# Mutating a nanobody against a bacterial DUF4325 protein

The starting design is a 122-residue nanobody set against a mostly helical face of a bacterial DUF4325 domain-containing protein. None of these binders has been made or assayed, so all structures and binding outcomes are predictions.

Target sequence: MRIELKKFGNNLSSRPAGKEAYLSARAYILPKDKNEKVEIDFTGVDVLTPSWADEFLTPIKKEFGDNLVLLPSNNVTIKSTLEFLEEIK

Starting design: EVQLVESGGGLVQAGGSLRLFCAASGFTSPIIVMAWLRQAPGKRREWVAMITIDGLALYADSVKDRFTISRDNAKNTVSLQMNSLKPEDTAIYFCAALSLDGVPNGRLRWHWGQGTQVTVSS

Folding the sequences together gives this model.
């Protein structure tokens, strides 16, 4: 399963928007089998903040563990946000 | 050796203002992002604001419109102007910098300061 985050917008910055995106993904996108791999594709995303990512990625990581795969990005806000989430766990 | 030193913390009454400063030294690669985080007693550390080398400033929802981050790329300094302070803003505020420095393989990593206390009384 690959999730293209650009489907939620190209500026992913607020907690409420991140939470709504997670609830939508849980209802319509995420596999029910937690052993299935979930790949996150950051292509087309211009801004990702720790606030949005903590509402969307953190619960998916809790549910899927090592089956959550974050695809690489050269975008500075994405790289900085993902490193923040690793540091503050 | 890379270092980040925060200053400007203190005691202020609710509704007041405070300006934090952070000086980064010892970096030999560009600092791609500078940021502020905070940690209140008994809580985990939270992101407050960040500013990229190109000047893009981003804020946590709880501080948006009250706090302003700015940086001086020539001096490798970052500041946080905090207006309309509330008791819930009470925390240790940490400066952070994202750079290749401090790792042999050239991987980007956050470097942290020791923090400065901000206390907002009612």
């Amino acid at each position: 399963m690959r999730i293209e985050l650009k489907k939620f917008g190209n500026n992913l910055s607020s907690r409420p928007a991140g939470k709504e995106a997670y609830l939508s993904a849980r209802a319509y996108i995420l596999p029910k089998d937690k052993n299935e791999k979930v790949e996150i594709d950051f292509t087309g995303v211009d801004v990702l903040t720790p606030s949005w990512a903590d509402e969307f990625l953190t619960p998916i990581k809790k549910e899927f563990g090592d089956n959550l795969v974050l695809l690489p990005s050269n975008n500075v806000t994405i790289k900085s946000t993902l490193e923040f989430l690793e540091e503050i766990k | 050796e890379v270092q980040l030193v925060e200053s400007g913390g203190g005691l202020v009454q609710a509704g007041g203002s405070l300006r934090l400063f952070c000086a980064a030294s010892g970096f030999t690669s560009p600092i791609i992002v500078m940021a502020w985080l905070r940690q209140a007693p008994g809580k985990r550390r939270e992101w407050v604001a960040m500013i990229t080398i190109d000047g893009l400033a981003l804020y946590a929802d709880s501080v948006k419109d009250r706090f302003t981050i700015s940086r001086d790329n020539a001096k490798n300094t970052v500041s946080l102007q905090m207006n309309s302070l509330k008791p819930e803003d009470t925390a240790i505020y940490f400066c952070a910098a994202l750079s290749l420095d401090g790792v042999p393989n050239g991987r980007l990593r956050w470097h942290w300061g020791q923090g400065t206390q901000v206390t907002v009384s009612s």

Numbering is sequential along each chain and follows no antibody scheme. The nanobody's framework supplies much of the interface. Its Trp47 lies across target Thr49, Pro50, Ser51 and Phe84, and its Leu37 and Trp112 also meet Phe84. Binder Arg44 forms a salt bridge with target Asp54, while binder Asp61 rests on target Ser14 and hydrogen-bonds to the backbone of Arg15.

Among the binder's loops, CDR1 touches target Val76, and CDR2 covers target Val47, Thr49, Pro50 and Thr77. CDR3 lies along the target helix bearing Ser80, Glu83, Phe84 and Glu87. Each round mutates the best design so far, called the template.

## Round 1: S99A

Binder Ser99, in CDR3, has no lasting contact with the target. Once S99A is made, the binder is predicted to grip about as tightly as the template, which stays in place. Ala99 makes no steady contact either, so the hydroxyl appears dispensable.

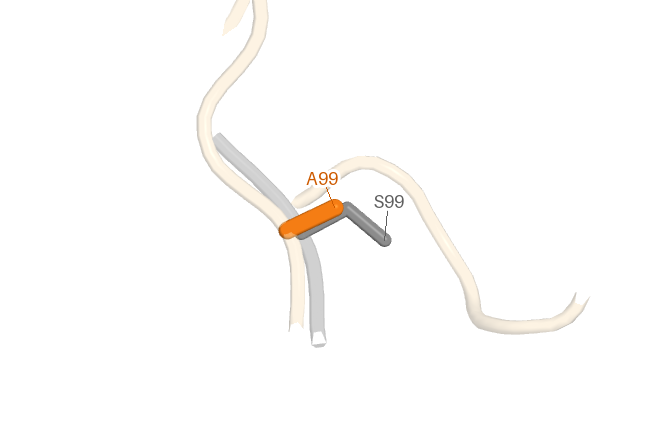
S99A, with no target residue near enough to draw; close-ups show old side chains in gray, new ones in orange and target residues in blue. The close-ups each come from a single predicted structure, whose polar contacts are dashed; only those that persist from model to model count as bonds in the text.

## Round 2: V33G and R107L

Binder Val33, in CDR1, grazes target Val76 and Ser80, and Arg107, in CDR3, forms a salt bridge with target Glu83. With this pair, the design ends up binding far worse in the prediction and is dropped. No reliable pose emerges. Losing the charge pair or loosening CDR1 with glycine could each be responsible.

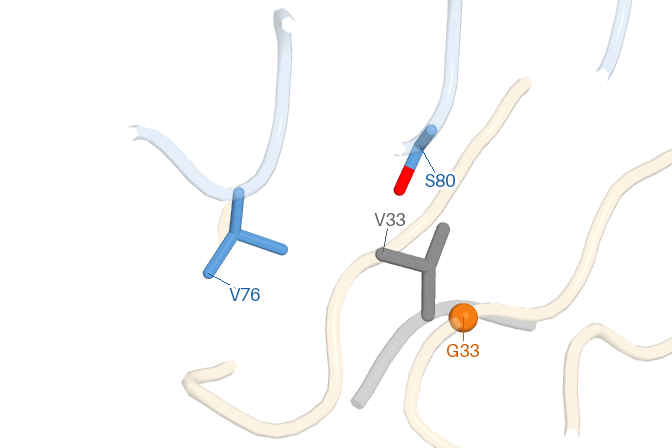
V33G beside target Val76 and Ser80.

## Round 3: L58G

Binder Leu58, in CDR2, rests against target Val47, Thr49 and Thr77. Modelling L58G suggests much poorer binding, and the template is retained. The variant cannot be placed with confidence. Glycine probably leaves uncovered the small nonpolar patch formed by these valine and threonine methyl groups.

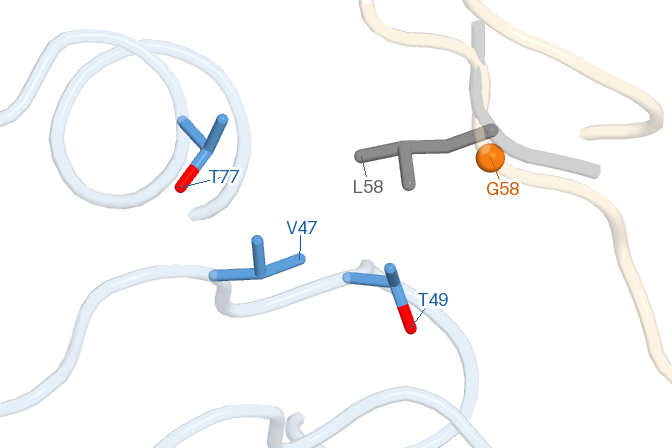
L58G with target Val47, Thr49 and Thr77.

## Round 4: I32T and R107W

Binder Ile32, in CDR1, leans on target Val76, while binder Arg107 pairs with target Glu83. With both mutations installed, the design is expected to be a far inferior binder and is set aside. Thr32 only brushes Val76, and Trp107 finds no stable partner. Reduced nonpolar packing and the missing salt bridge may both contribute.

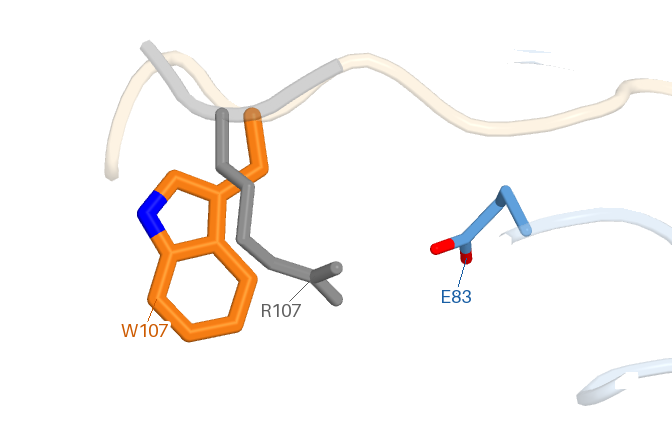
R107W near target Glu83.

## Round 5: L58V and L98I

Binder Leu58 covers target Val47, Thr49 and Thr77, and Leu98, in CDR3, sits against target Ser80. The computed verdict is essentially unchanged binding, so neither mutation is kept.

Val58 holds Val47 and Thr49 but loses Thr77. Ile98 keeps Ser80 and adds target Glu83, and binder Leu108 gains contact with target Lys79. These conservative swaps seem to preserve enough packing, though a loss and a gain could be cancelling.

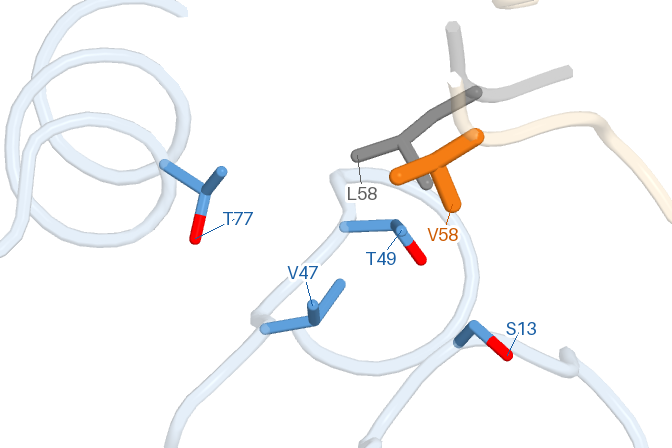
L58V with target Ser13, Val47, Thr49 and Thr77.

## Round 6: L56S

Binder Leu56, in CDR2, makes only glancing contact with target Thr77. Predicted affinity for L56S is flagged as down, and leucine stays. Ser56 has no steady target contact. The leucine may shelter the edge of the interface or support its loop, but so faint a contact explains little.

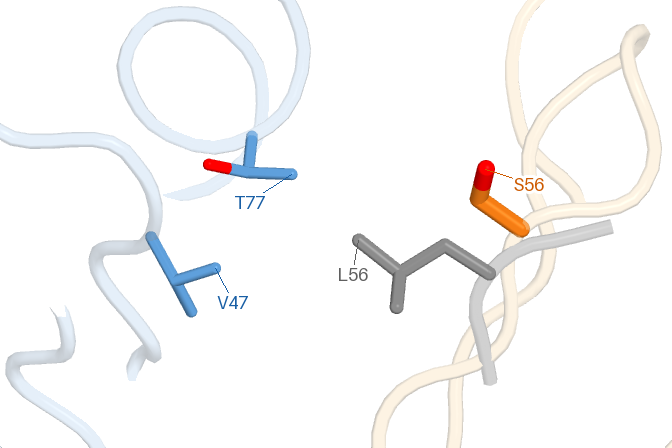
L56S beside target Val47 and Thr77.

## Round 7: V33Q and M50N

Binder Val33 skims target Val76 and Ser80, and Met50, in CDR2, lies against target Pro50. Once V33Q and M50N are made, the binder is predicted to grip far more loosely than the template, and both are discarded. There is no dependable pose to inspect. Burying either polar amide without a hydrogen-bond partner would plausibly be costly.

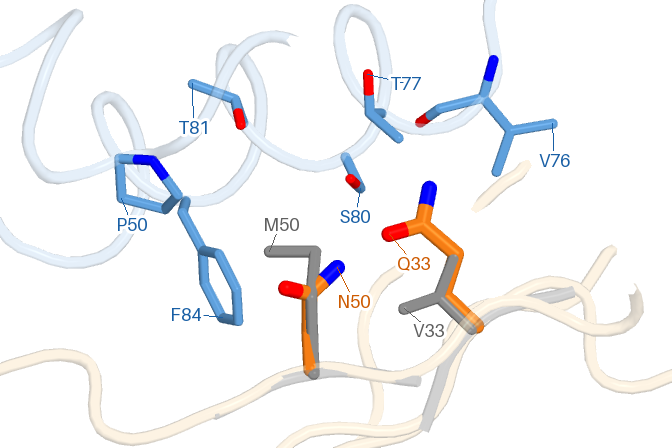
M50N and V33Q overlaid on the template's pose, with target Pro50, Val76, Thr77, Ser80, Thr81 and Phe84.

## Round 8: A35I and W110I

Binder Ala35, in CDR1, has no regular target contact. Trp110, in CDR3, lies along target Ser80, Glu83, Phe84 and Glu87 and hydrogen-bonds to the Ser80 backbone. As for this pair, the modelled binder ends up binding about as well as before, and the template stands.

Ile110 keeps Glu83, Phe84 and Glu87 but gives up Ser80, which Ile35 now grazes. Binder Leu108 again picks up target Lys79. The tryptophan's hydrogen bond appears replaceable, at least in this combination.

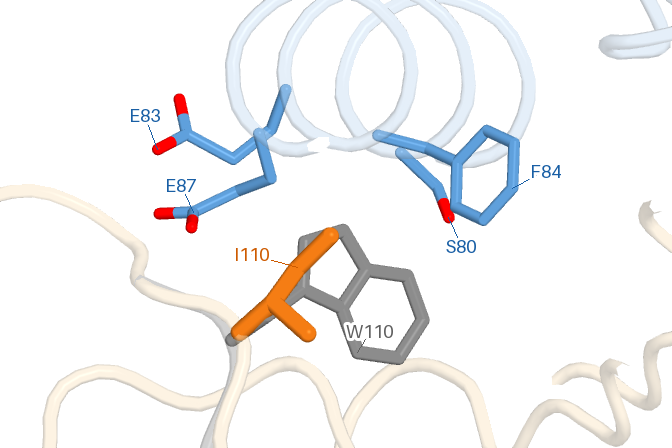
W110I with target Ser80, Glu83, Phe84 and Glu87.

## Round 9: I53A and P104R

Neither binder Ile53, in CDR2, nor Pro104, in CDR3, touches the target consistently. The predicted verdict on the pair is improved binding, and this variant becomes the template. Ala53 and Arg104 also lack steady contacts, so direct interactions do not explain the gain. Altered loop shape or added positive charge near the target's glutamates might help, but neither mutation can be credited alone.

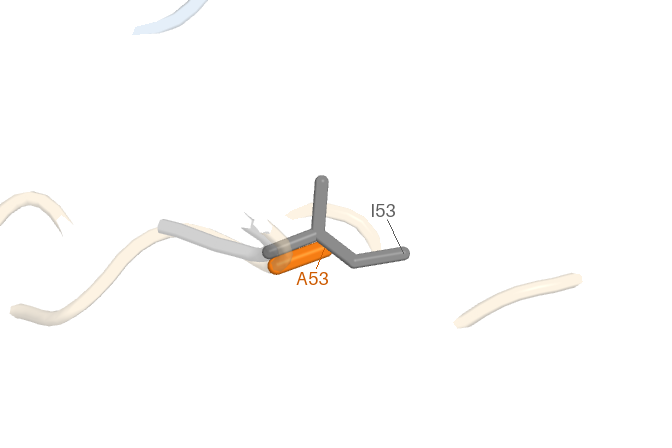
I53A, with no target residue close enough to show.

## Round 10: R107S and L108F

In the new template, binder Arg107 lies against target Glu83 and forms a salt bridge with it, while binder Leu108 rests on target Lys79. With R107S and L108F installed, the design is predicted to be a much inferior binder and is not kept. Phe108 still meets Lys79, but Ser107 loses Glu83. The broken salt bridge is the likelier cause, although the bulkier Phe108 may share the blame.

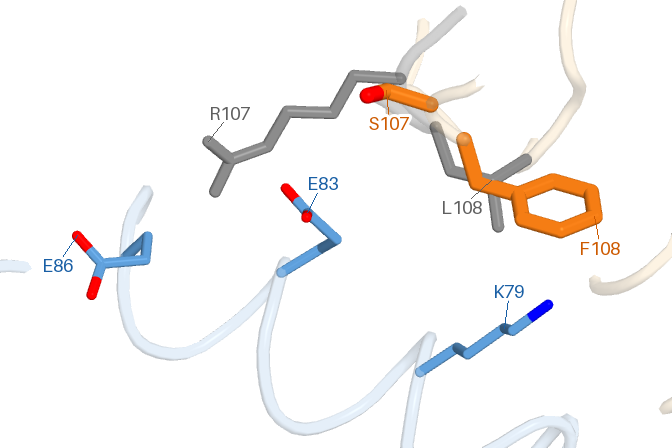
L108F and R107S with target Lys79, Glu83 and Glu86.

## Round 11: L58D and L108V

Binder Leu58 sits over target Val47, Thr49 and Thr77, and binder Leu108 touches target Lys79. The computed verdict is sharply reduced binding, so both leucines remain. The variant settles into no trustworthy pose. Aspartate would put a charge on the patch where glycine already fared badly, making it the main suspect, though Val108 is not tested separately.

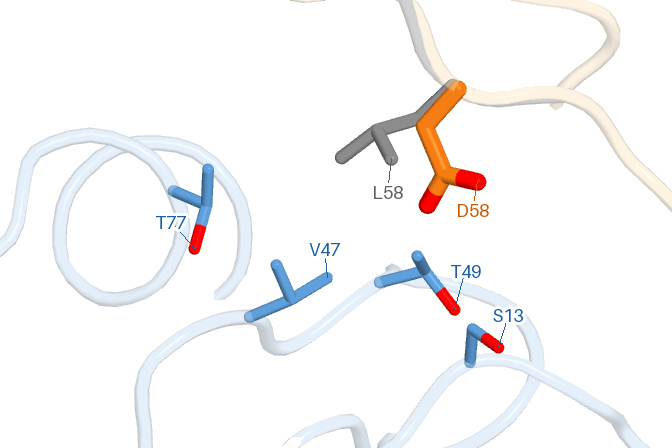
L58D overlaid on the template's pose, with target Ser13, Val47, Thr49 and Thr77.

## Round 12: L98I and S99A

Binder Leu98 contacts target Ser80, while its neighbour Ser99 has no steady partner on the target. Predicted affinity for the pair reads flat, and the template is unchanged. Ile98 again adds target Glu83, Ala99 stays uninvolved, and binder Leu58 slips off target Thr77. Rearranging a side chain of the same size at position 98 seems to offer little.

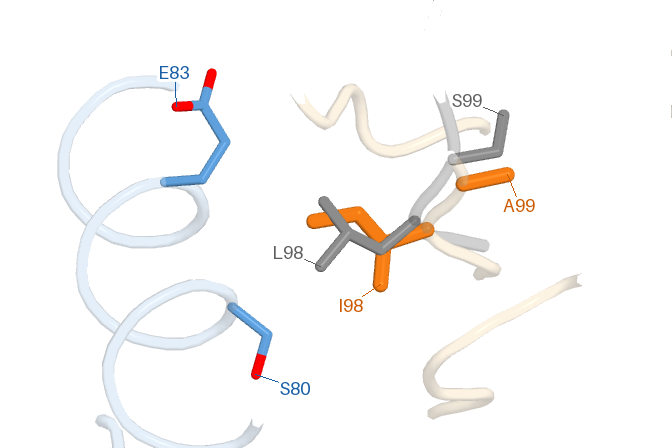
L98I and S99A with target Ser80 and Glu83.

## Round 13: L98V

This mutation shortens binder Leu98, which rests on target Ser80. Once L98V is made, the binder is expected to hold the target more loosely than the template does, and it is dropped. Val98 only just reaches Ser80. Since isoleucine, also branched near the backbone, is tolerated, the problem is probably lost reach.

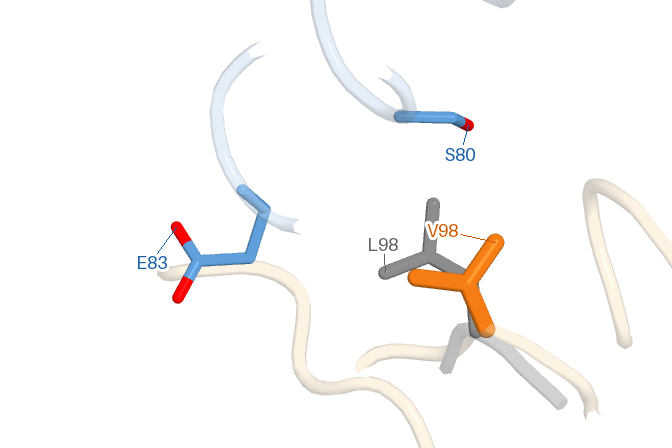
L98V beside target Ser80 and Glu83.

## Round 14: R107Y

Binder Arg107, the salt-bridge partner of target Glu83, is now mutated alone. With R107Y, the binder ends up binding worse in the model, so arginine stays. Tyr107 makes no lasting contact. This supports a role for the positive charge, consistent with the paired mutations that put leucine, tryptophan or serine here.

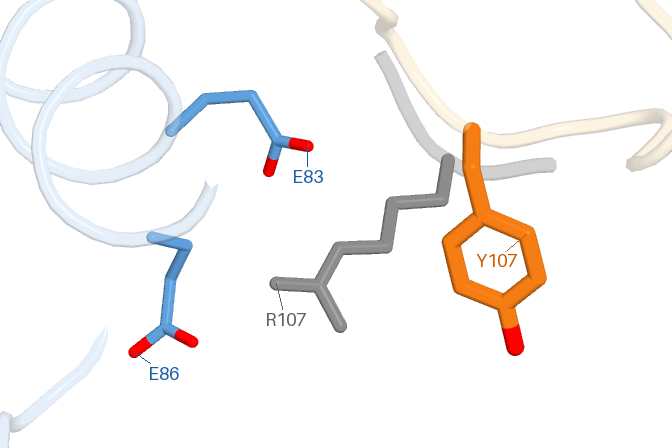
R107Y with target Glu83 and Glu86.

## Round 15: L56S

Binder Leu56 still just brushes target Thr77, now in a template carrying Ala53 and Arg104. Modelling L56S here suggests far poorer binding, and it is rejected. Ser56 again has no stable contact. A loss in both backgrounds implies that this leucine does more than its light contact reveals.

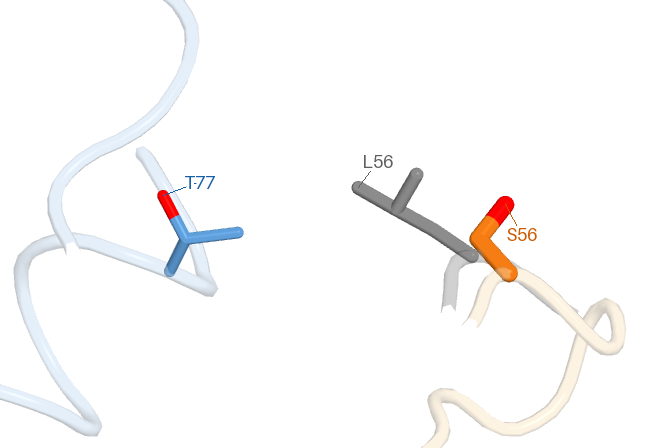
L56S near target Thr77.

## Round 16: L98F

This mutation places an aromatic ring where binder Leu98 meets target Ser80. With L98F installed, the design is predicted to be a superior binder and becomes the template. Phe98 spans target Lys79, Ser80 and Glu83, about a turn of helix. The broad ring probably lies against the carbon stems of the charged side chains. This fits a size trend in which valine loses ground, isoleucine roughly matches leucine, and phenylalanine gains.

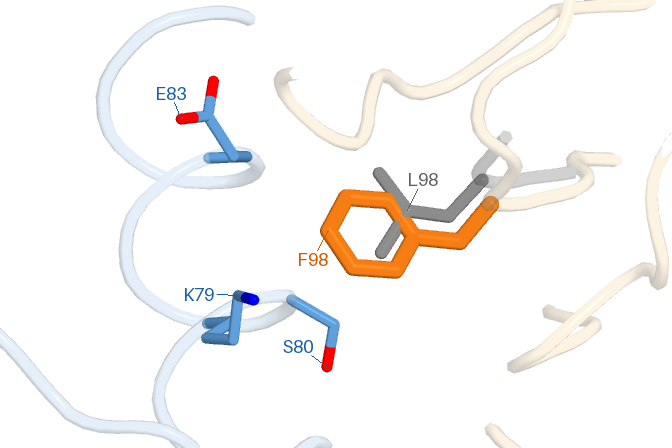
L98F with target Lys79, Ser80 and Glu83.

## Round 17: A53S and F98L

Binder Ala53 has no steady target contact, while Phe98 covers target Lys79, Ser80 and Glu83. The computed verdict on the pair is reduced binding, and the template holds. Ser53 gains no contact, and Leu98 reaches only Ser80. Because this reverses round 16, removing the ring probably accounts for the loss.

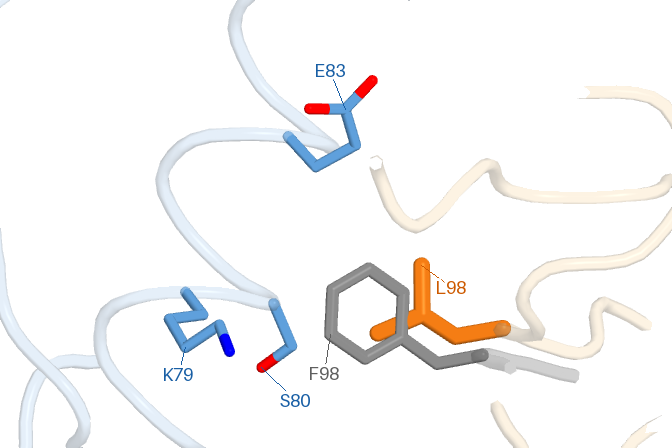
F98L with target Lys79, Ser80 and Glu83.

## Round 18: G102P and W110M

Binder Gly102, in CDR3, makes no lasting contact. Binder Trp110 lies against target Ser80, Glu83 and Phe84 and hydrogen-bonds to the Ser80 backbone. Predicted affinity for the pair is flagged as up, and both mutations enter the template.

Pro102 has no steady contact, and Met110 meets target Phe84 and Glu87 without the hydrogen bond. Binder Val33 now settles onto target Val76 and Ser80, and binder Arg104 forms a salt bridge with Glu83. Meanwhile, binder Phe98 loses target Lys79, and binder Trp112 loses Phe84. Proline may stiffen CDR3, and the slimmer methionine may let the interface reseat, but their effects cannot be separated.

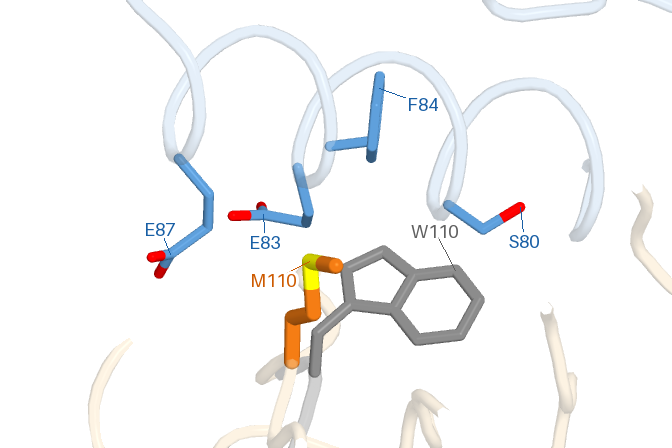
W110M with target Ser80, Glu83, Phe84 and Glu87.

## Round 19: L56M and M110G

Binder Leu56 lightly touches target Val47 and Thr77, and binder Met110 rests on target Phe84 and Glu87. Once L56M and M110G are made, the binder is predicted to grip more loosely than the template, so neither is kept.

Met56 retains the light contacts, while Gly110 makes no steady ones. Binder Phe98 gains Phe84, and binder Val33 loses target Val76. Removing the side chain at position 110 is the likelier cause, though it is not isolated.

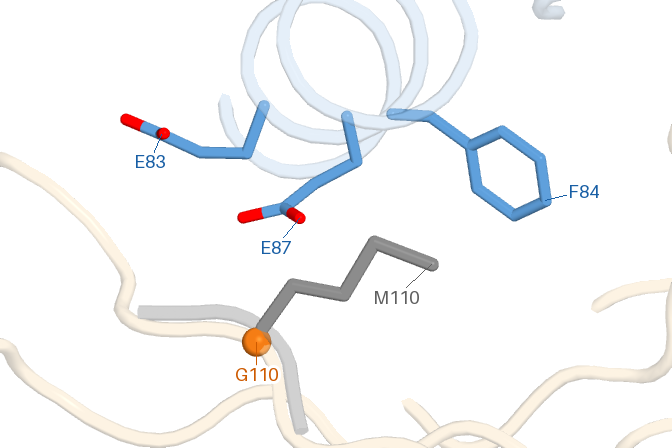
M110G with target Glu83, Phe84 and Glu87.

## The resulting design

The best design comes from round 18 and carries I53A, L98F, G102P, P104R and W110M. It is predicted to bind far better than the starting design, with a confidently modelled interface.

Final sequence: EVQLVESGGGLVQAGGSLRLFCAASGFTSPIIVMAWLRQAPGKRREWVAMITADGLALYADSVKDRFTISRDNAKNTVSLQMNSLKPEDTAIYFCAAFSLDPVRNGRLRMHWGQGTQVTVSS

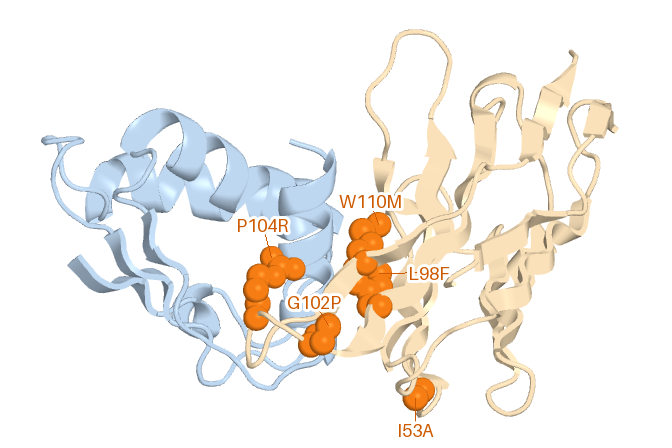
The final complex, with the target in pale blue, the binder in pale orange and side chains that differ from the start as orange spheres.

## What this target wants from a binder

Along the target helix from Lys79 to Glu87, the predictions favor nonpolar packing together with positive charge. Binder position 98 does best with phenylalanine among the residues tried. Position 107 favors arginine facing target Glu83, which binder Arg104 also engages in the final design. Position 110 appears to need a hydrophobic side chain against target Phe84, with methionine, isoleucine and tryptophan all accommodated. Binder Leu108 adds packing at target Lys79 and Ser80.

Over target Val47, Thr49, Pro50, Val76 and Thr77, the predictions favor keeping the binder nonpolar. Leu58 and the lightly touching Leu56 have the clearest support, while the evidence for Ile32, Val33 and Met50 comes from paired mutations. Framework Leu37, Trp47 and Asp61 make the same contacts in the starting and final designs, but their importance is untested.

The changes to avoid are neutral replacements for binder Arg107, glycine at 58, serine at 56 and a shorter side chain at 98, and probably also a negative charge at 58 or glycine at 110. Loop positions without direct contacts remain worth exploring, since mutating 53 and 104 together improves predicted binding.